# Substitutions in a nanobody designed against a Deinococcus DUF559 protein

The target was a DUF559 domain-containing protein from Deinococcus.

Target sequence: MTPEEALLWRHLRGKKLGVSFRRQEPMGRYVADFVCYEQSLVIELDGSQHLNSEADRQRDADMAEHGFETLRFWNHEIRNNLSGVLERIQQTLEARGEL

Starting nanobody, numbered sequentially rather than by an antibody scheme: QWQLVESGGGLVQAGGSLRLSCTASGFTVSSVNMGWYRQTAGNEREWVALILLGGLTVYADSVKGRFTISRDNAKNTVYLQMNSLKPEDTAVYYCTATQLTSSGGTLNRYWGQGTPVTVSS

All structures and binding effects described here were predicted computationally, and none was measured.

## 1. Leu56Ala

Leu56, in CDR2 of the starting design, lay against target Met27 and was shortened to alanine. The variant was predicted to bind far worse than the start, which served as the reference. It could not be placed reliably on the target, possibly because a methyl group cannot match leucine's reach toward the methionine.

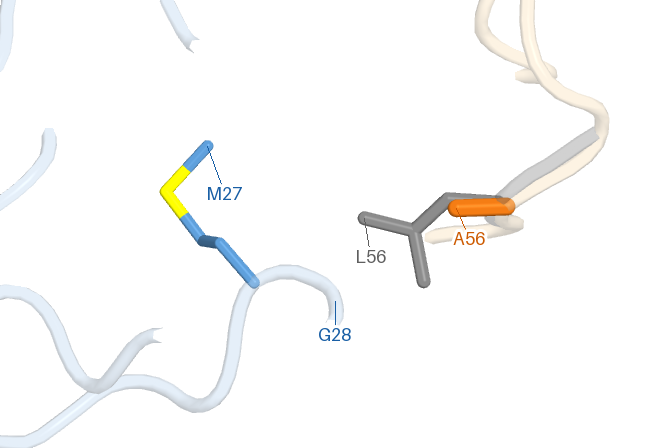
Leu56Ala overlaid on the reference pose, with the old side chain in gray, the new one in orange, and target Met27 and Gly28 in blue. Each close-up shows one of several predicted models, with close polar atoms joined by dashes; the text counts only contacts that most of the models share.

## 2. Leu107Asp

Aspartate replaced CDR3 Leu107, which packed against target Gln39 and Arg96 and shared a backbone hydrogen bond with the latter. Computed binding fell sharply, and no dependable pose emerged. Any attraction to the arginine apparently failed to repay the loss of nonpolar packing.

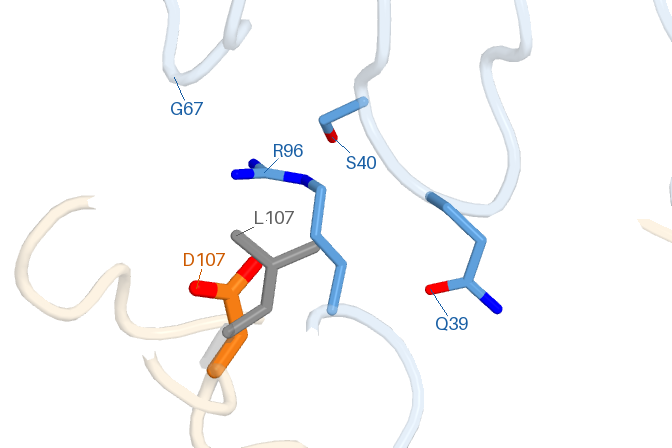
Leu107Asp with target Gln39, Ser40, Gly67 and Arg96.

## 3. Gly54Pro

Gly54 in CDR2, which only grazed target His66, became proline. The modelled interface deteriorated severely, leaving the binding mode uncertain. So slight a contact does not explain the loss, but proline's ring may have excluded a loop conformation open to glycine.

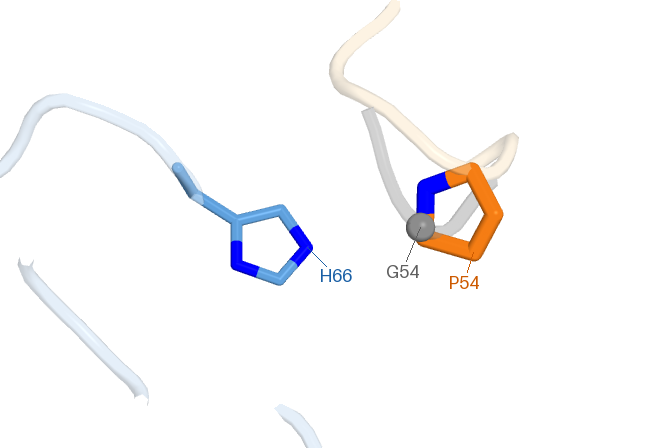
Gly54Pro beside target His66.

## 4. Leu52Phe

CDR2 Leu52 rested on target His66 and Phe68 and was enlarged to phenylalanine. This was predicted to weaken binding. The new contacts could not be assigned with confidence, although a rigid aromatic ring may have fitted poorly in a space suited to leucine.

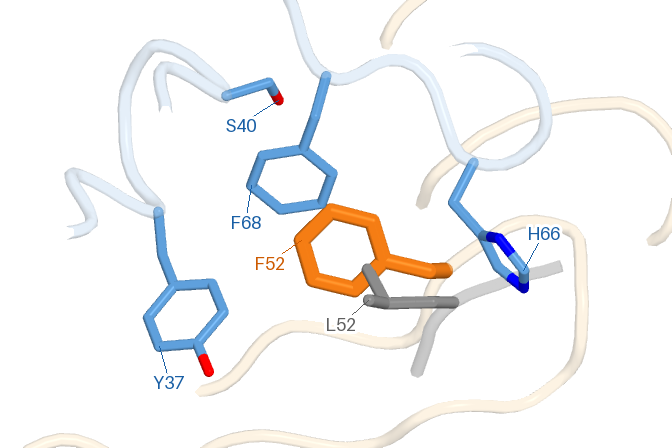
Leu52Phe with target Tyr37, Ser40, His66 and Phe68.

## 5. Leu107Arg

Arginine was substituted for Leu107, the CDR3 residue lying against target Gln39 and Arg96. By the model, this variant was much less likely to bind. It had no well-defined pose; plausibly, a positive charge near target Arg96 was a poor exchange for a compact hydrophobic group.

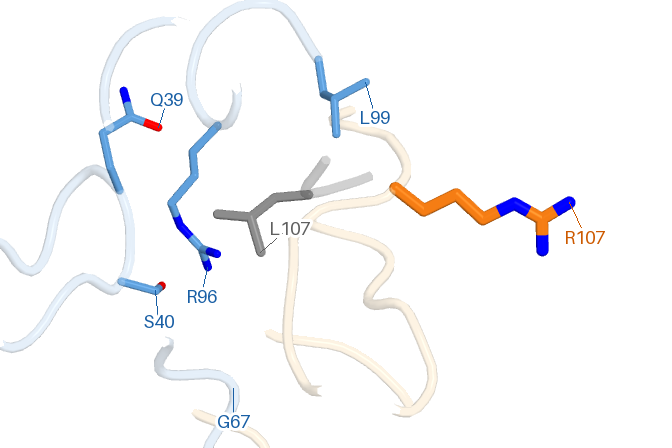
Leu107Arg with target Gln39, Ser40, Arg96 and Leu99.

## 6. Leu100Tyr

Leu100 in CDR3 contacted target His66 and Gly67, where a helix gives way to a loop, and was changed to tyrosine. Computed binding went down steeply. No trustworthy arrangement was found, perhaps because the longer phenolic side chain needed more room than the target backbone allowed.

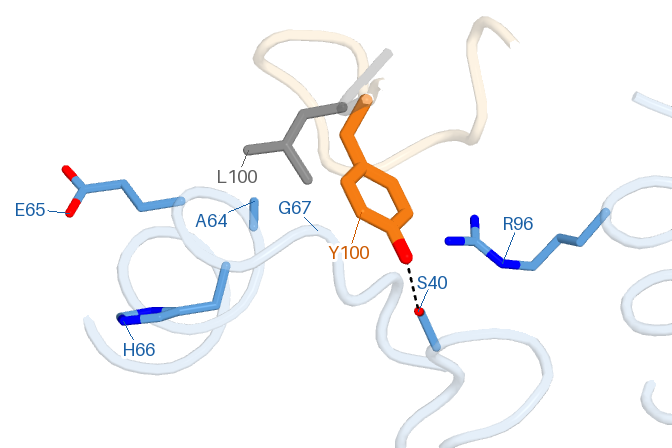
Leu100Tyr near target Glu65, His66, Gly67 and Arg96.

## 7. Leu56Val

Valine took the place of Leu56, the CDR2 neighbor of target Met27. The substitution was predicted to weaken binding greatly, and the nanobody's placement became unreliable. Valine is hydrophobic but shorter and branched nearer the backbone, suggesting that length or shape mattered here.

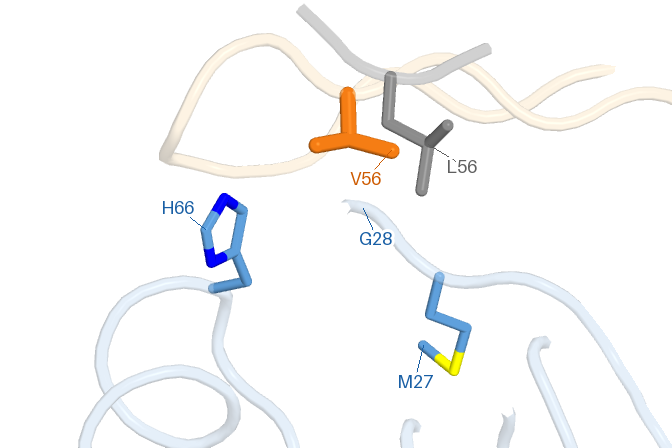
Leu56Val with target Met27, Gly28 and His66.

## 8. Arg109Leu

CDR3 Arg109, hydrogen-bonded to target Gln39 and the backbone of target Glu38, was exchanged for leucine. The variant was predicted to bind much worse. Its contacts were uncertain, but a leucine side chain cannot donate hydrogen bonds, which probably cost CDR3 an anchor on this target loop.

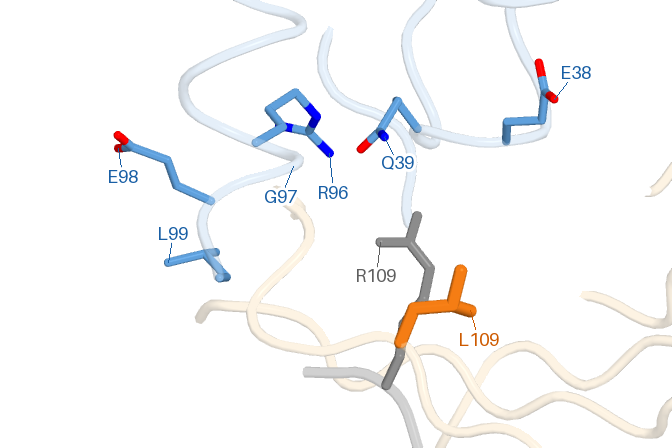
Arg109Leu with target Glu38, Gln39, Glu98 and Leu99.

## 9. Leu52Ser

Serine was introduced at CDR2 Leu52, which had nestled against target His66 and Phe68. A large drop in computed binding followed, with no convincing pose. The small polar side chain presumably left the two target rings poorly covered. Together with the phenylalanine variant, this suggested a preference for a medium-sized aliphatic residue.

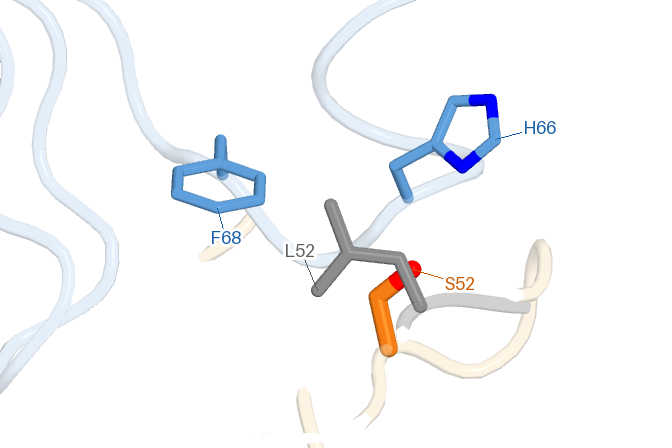
Leu52Ser beside target His66 and Phe68.

## 10. Arg109Glu

This substitution reversed the charge of CDR3 Arg109, the hydrogen-bond partner of target Gln39 and the Glu38 backbone. The modelled interface deteriorated markedly and its geometry was left in doubt. Glutamate lacks arginine's donor groups and may also have been repelled by target Glu38 and Glu98.

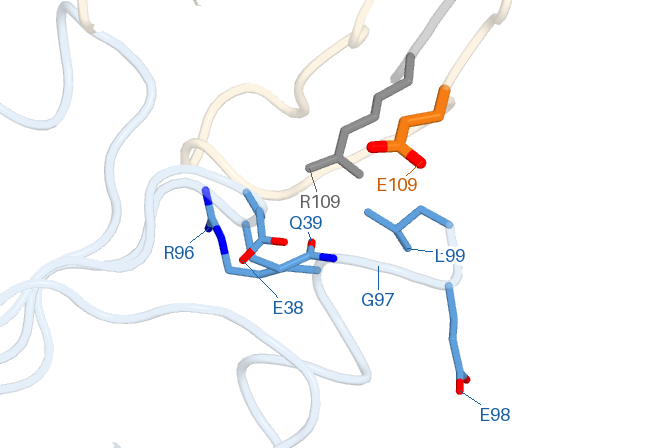
Arg109Glu with target Glu38, Gln39, Arg96 and Glu98.

## 11. Leu50Lys

Leu50 in CDR2, which packed against target Tyr37, became lysine. The model rated the variant far less likely to bind and could not position it confidently. A likely cause was the cost of burying a charged amine where leucine had met the aromatic ring.

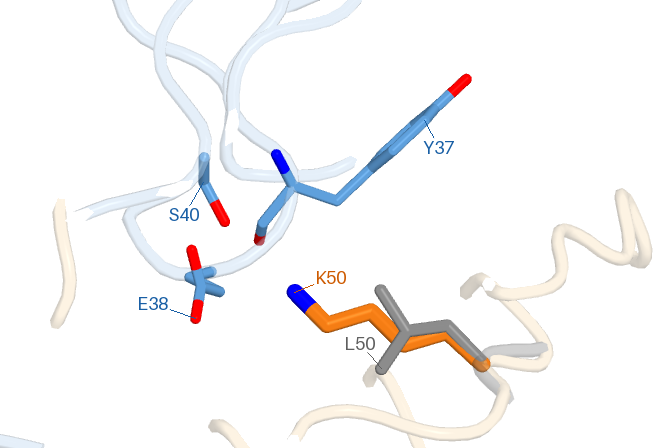
Leu50Lys overlaid on the reference pose, with target Tyr37, Glu38 and Ser40.

## 12. Leu107Ser

CDR3 Leu107, in contact with target Gln39 and Arg96, was replaced by serine. Predicted binding was much worse, and the pose was unresolved. Because serine is neutral, unfavorable charge alone could not account for the losses at this position; missing hydrophobic bulk offered a common explanation.

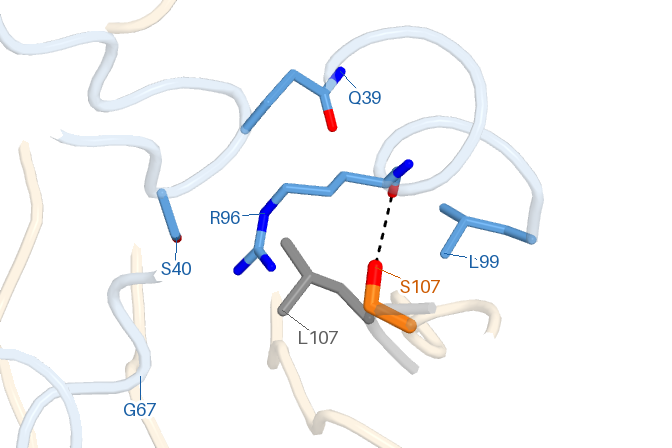
Leu107Ser with target Gln39, Ser40, Gly67 and Arg96.

## 13. Thr106Gly

Thr106 in CDR3 formed a hydrogen bond to the backbone of target Ala95 and was reduced to glycine. The modelled interface improved, and this variant became the reference.

Gly106 only brushed target Ala95 and Arg96, and binder Leu107 lost its backbone hydrogen bond with Arg96. Elsewhere, the backbone of binder Leu53 gained a hydrogen bond to target His66, while binder Leu56 and Leu100 gained packing against target His66 and Phe68, respectively. Removing the β-branched threonine may have let the nanobody settle more favorably on that patch.

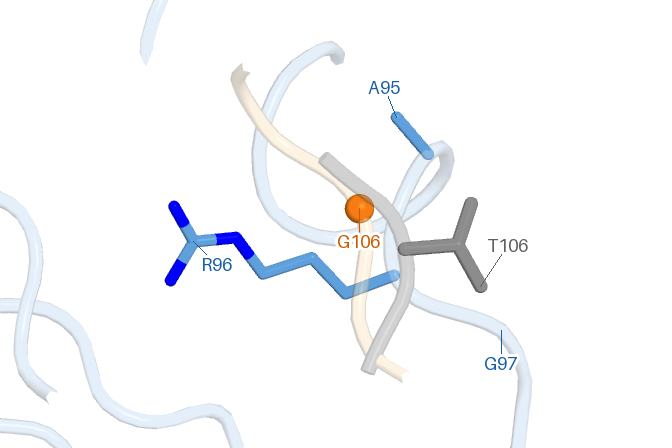
Thr106Gly beside target Ala95, Arg96 and Gly97.

## 14. Val58Ile

In the Gly106 reference, CDR2 Val58 sat against target Tyr37 and was lengthened to isoleucine. Computed binding dropped substantially, and no reliable complex was obtained. The packing around the tyrosine may have been too close to admit even one more carbon.

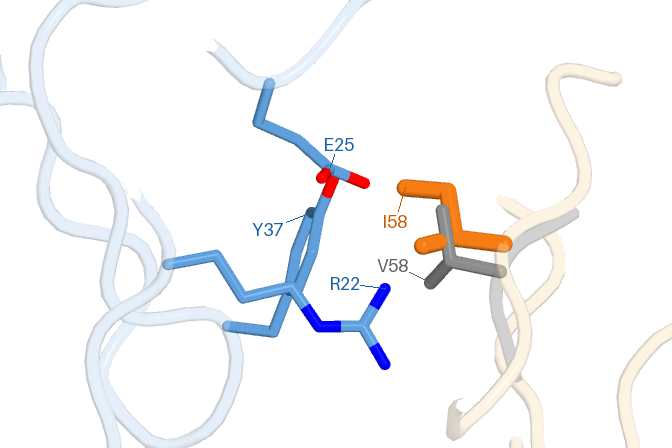
Val58Ile with target Arg22, Glu25 and Tyr37.

## 15. Gly106Arg

Arginine replaced CDR3 Gly106, which lightly touched target Ala95 and Arg96. The substitution was predicted to strengthen binding and was carried forward into the reference.

Arg106 made only glancing contact with target Ala95, Arg96 and Gly97, but the backbone hydrogen bond between binder Leu107 and target Arg96 returned. The benefit was therefore probably indirect: a residue less flexible than glycine, yet without threonine's β-branch, may have favored the backbone pairing.

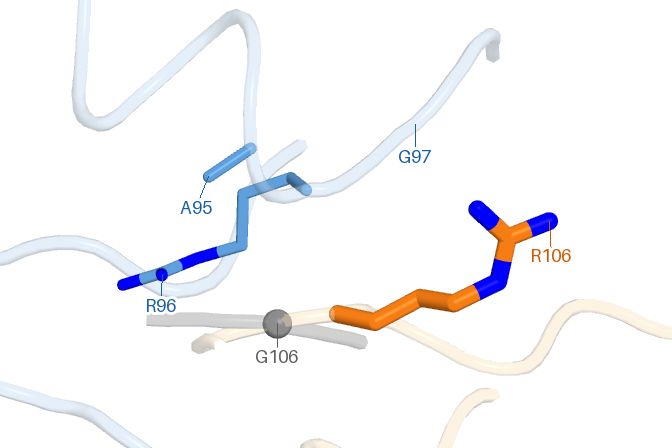
Gly106Arg beside target Ala95, Arg96 and Gly97.

## 16. Leu107Gly

With Arg106 in place, neighboring Leu107 was changed to glycine, removing the side chain that met target Gln39 and Arg96. The variant was far less likely to bind, by the model, and lacked a credible pose. Glycine can still form backbone hydrogen bonds, so the result again pointed to a need for leucine's packing.

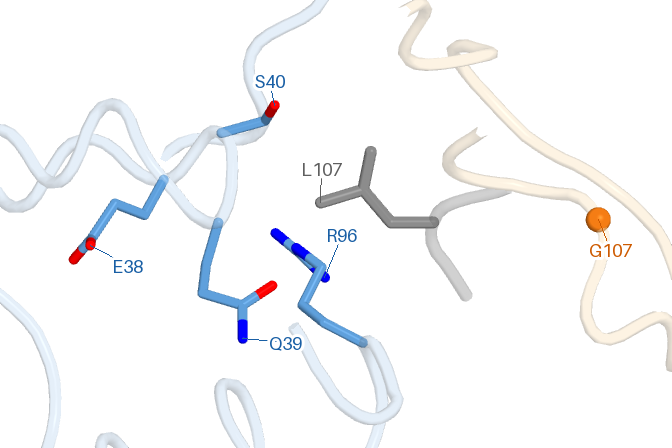
Leu107Gly overlaid on the reference pose, with target Glu38, Gln39, Ser40 and Arg96.

## 17. Arg109Leu

Leucine was tested at CDR3 position 109 in the Arg106 reference, where Arg109 lay against target Leu99 besides hydrogen-bonding to target Gln39 and the Glu38 backbone. Computed binding went down by a wide margin. Leu109 retained only a marginal contact with Leu99, supporting the inference that arginine's reach and hydrogen bonds mattered in both backgrounds.

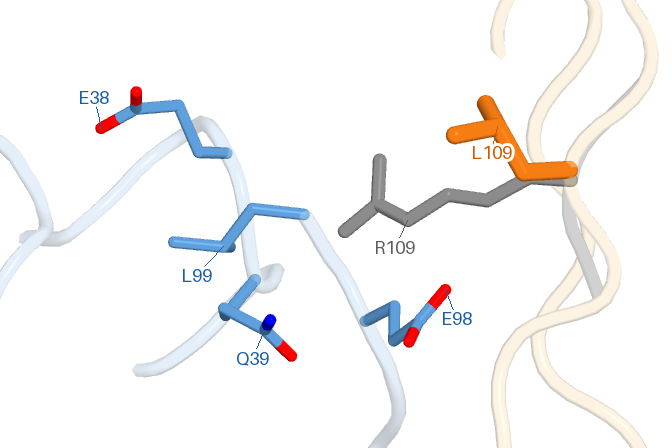
Arg109Leu near target Glu38, Gln39, Glu98 and Leu99.

## 18. Leu56His

CDR2 Leu56, which contacted both target Met27 and His66 in the reference, became histidine. This variant was predicted to bind far worse, and its contacts could not be established. A flat, polar ring may have been a poor match for leucine's shape, either against the target or within CDR2.

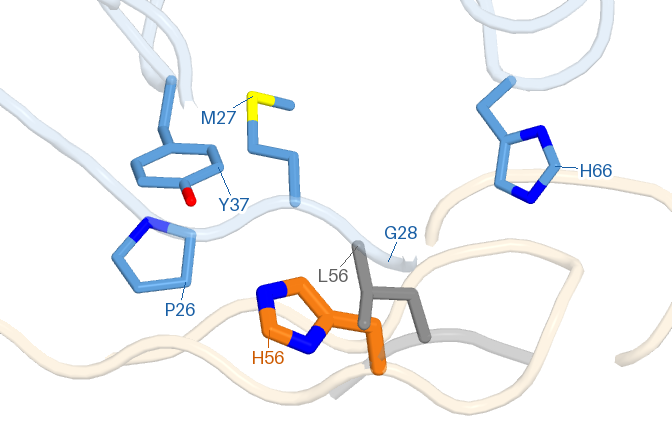
Leu56His with target Pro26, Met27, Tyr37 and His66.

## 19. Leu53Asp

Aspartate replaced CDR2 Leu53, which packed against target His66 and hydrogen-bonded to it through the binder backbone. Computed binding went up, and the variant became the reference.

Asp53 kept the packing and formed its own hydrogen bond to His66. Binder Leu100, Arg106 and Trp111 gained packing against target His66, Gly97 and Leu99, respectively. Meanwhile, binder Leu52 lost its packing on His66, and binder Leu56 drew away from both Met27 and His66. A carboxylate is a good acceptor for a histidine ring NH, which may explain the gain, although the wider rearrangement could also have contributed.

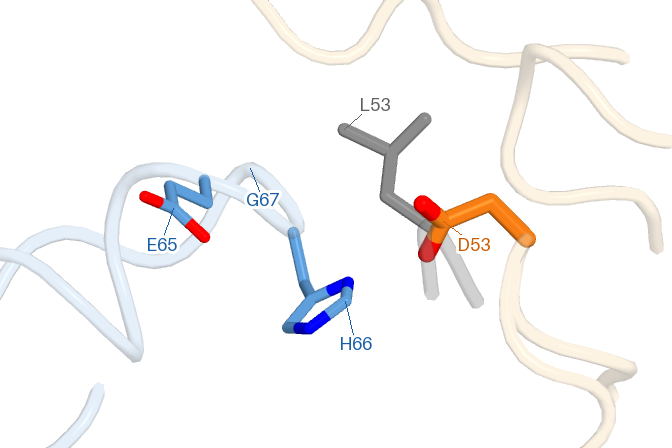
Leu53Asp beside target Glu65, His66 and Gly67.

## Final design

The best design carried Leu53Asp and Thr106Arg, the latter reached by way of glycine. It was predicted to bind far better than the starting nanobody, with moderate confidence in the modelled interface.

Final sequence: QWQLVESGGGLVQAGGSLRLSCTASGFTVSSVNMGWYRQTAGNEREWVALILDGGLTVYADSVKGRFTISRDNAKNTVYLQMNSLKPEDTAVYYCTATQLTSSGGRLNRYWGQGTPVTVSS

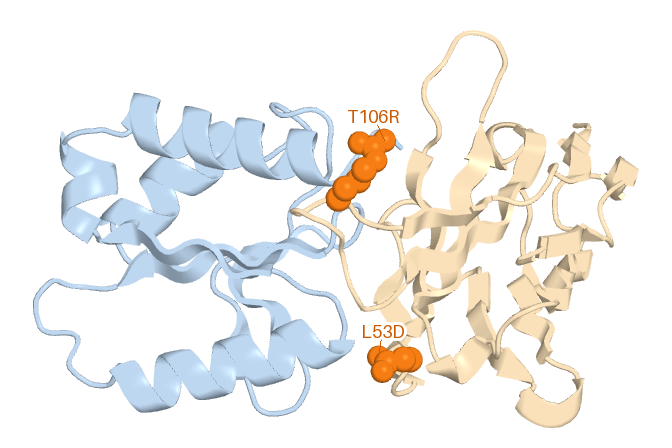
The final complex, with the target in pale blue, the nanobody in pale orange, and the Leu53Asp and Thr106Arg side chains as orange spheres.

## What the predictions favor

In CDR3, the predictions favored leucine at 107, against target Gln39, Ser40 and Arg96, and arginine at 109, donating hydrogen bonds to the target's Glu38–Gln39 loop. The backbones of binder Gly105 and Leu107 also bonded to target Arg96. Between them, position 106 did best with arginine, then glycine, then threonine, despite making little direct contact.

Around target His66 and Phe68, the model preferred binder leucines at 52 and 100 and a hydrogen-bonding aspartate at 53. Target Tyr37 was best served by the aliphatic binder residues Leu50 and Val58. Leucine also outperformed every alternative at binder position 56, although its packing was absent from the final model and its role remained uncertain.

Several other binder residues supported the modelled interface but were never varied. Trp47 lay against target Arg22, Tyr37 and Glu38; Asp61 formed a salt bridge with target Arg22, which also bonded to the backbone of binder Tyr59; and Asn33 hydrogen-bonded to the backbone of target His66.

The predictions argued against charged residues at binder positions 50 and 107, small residues at 52, 56 and 107, aromatic rings at 52, 56 and 100, proline at 54, and nonpolar or acidic residues at 109. Even the conservative Leu56Val and Val58Ile substitutions greatly weakened computed binding, so the hydrophobic contacts appeared to need a close match in shape as well as in chemistry.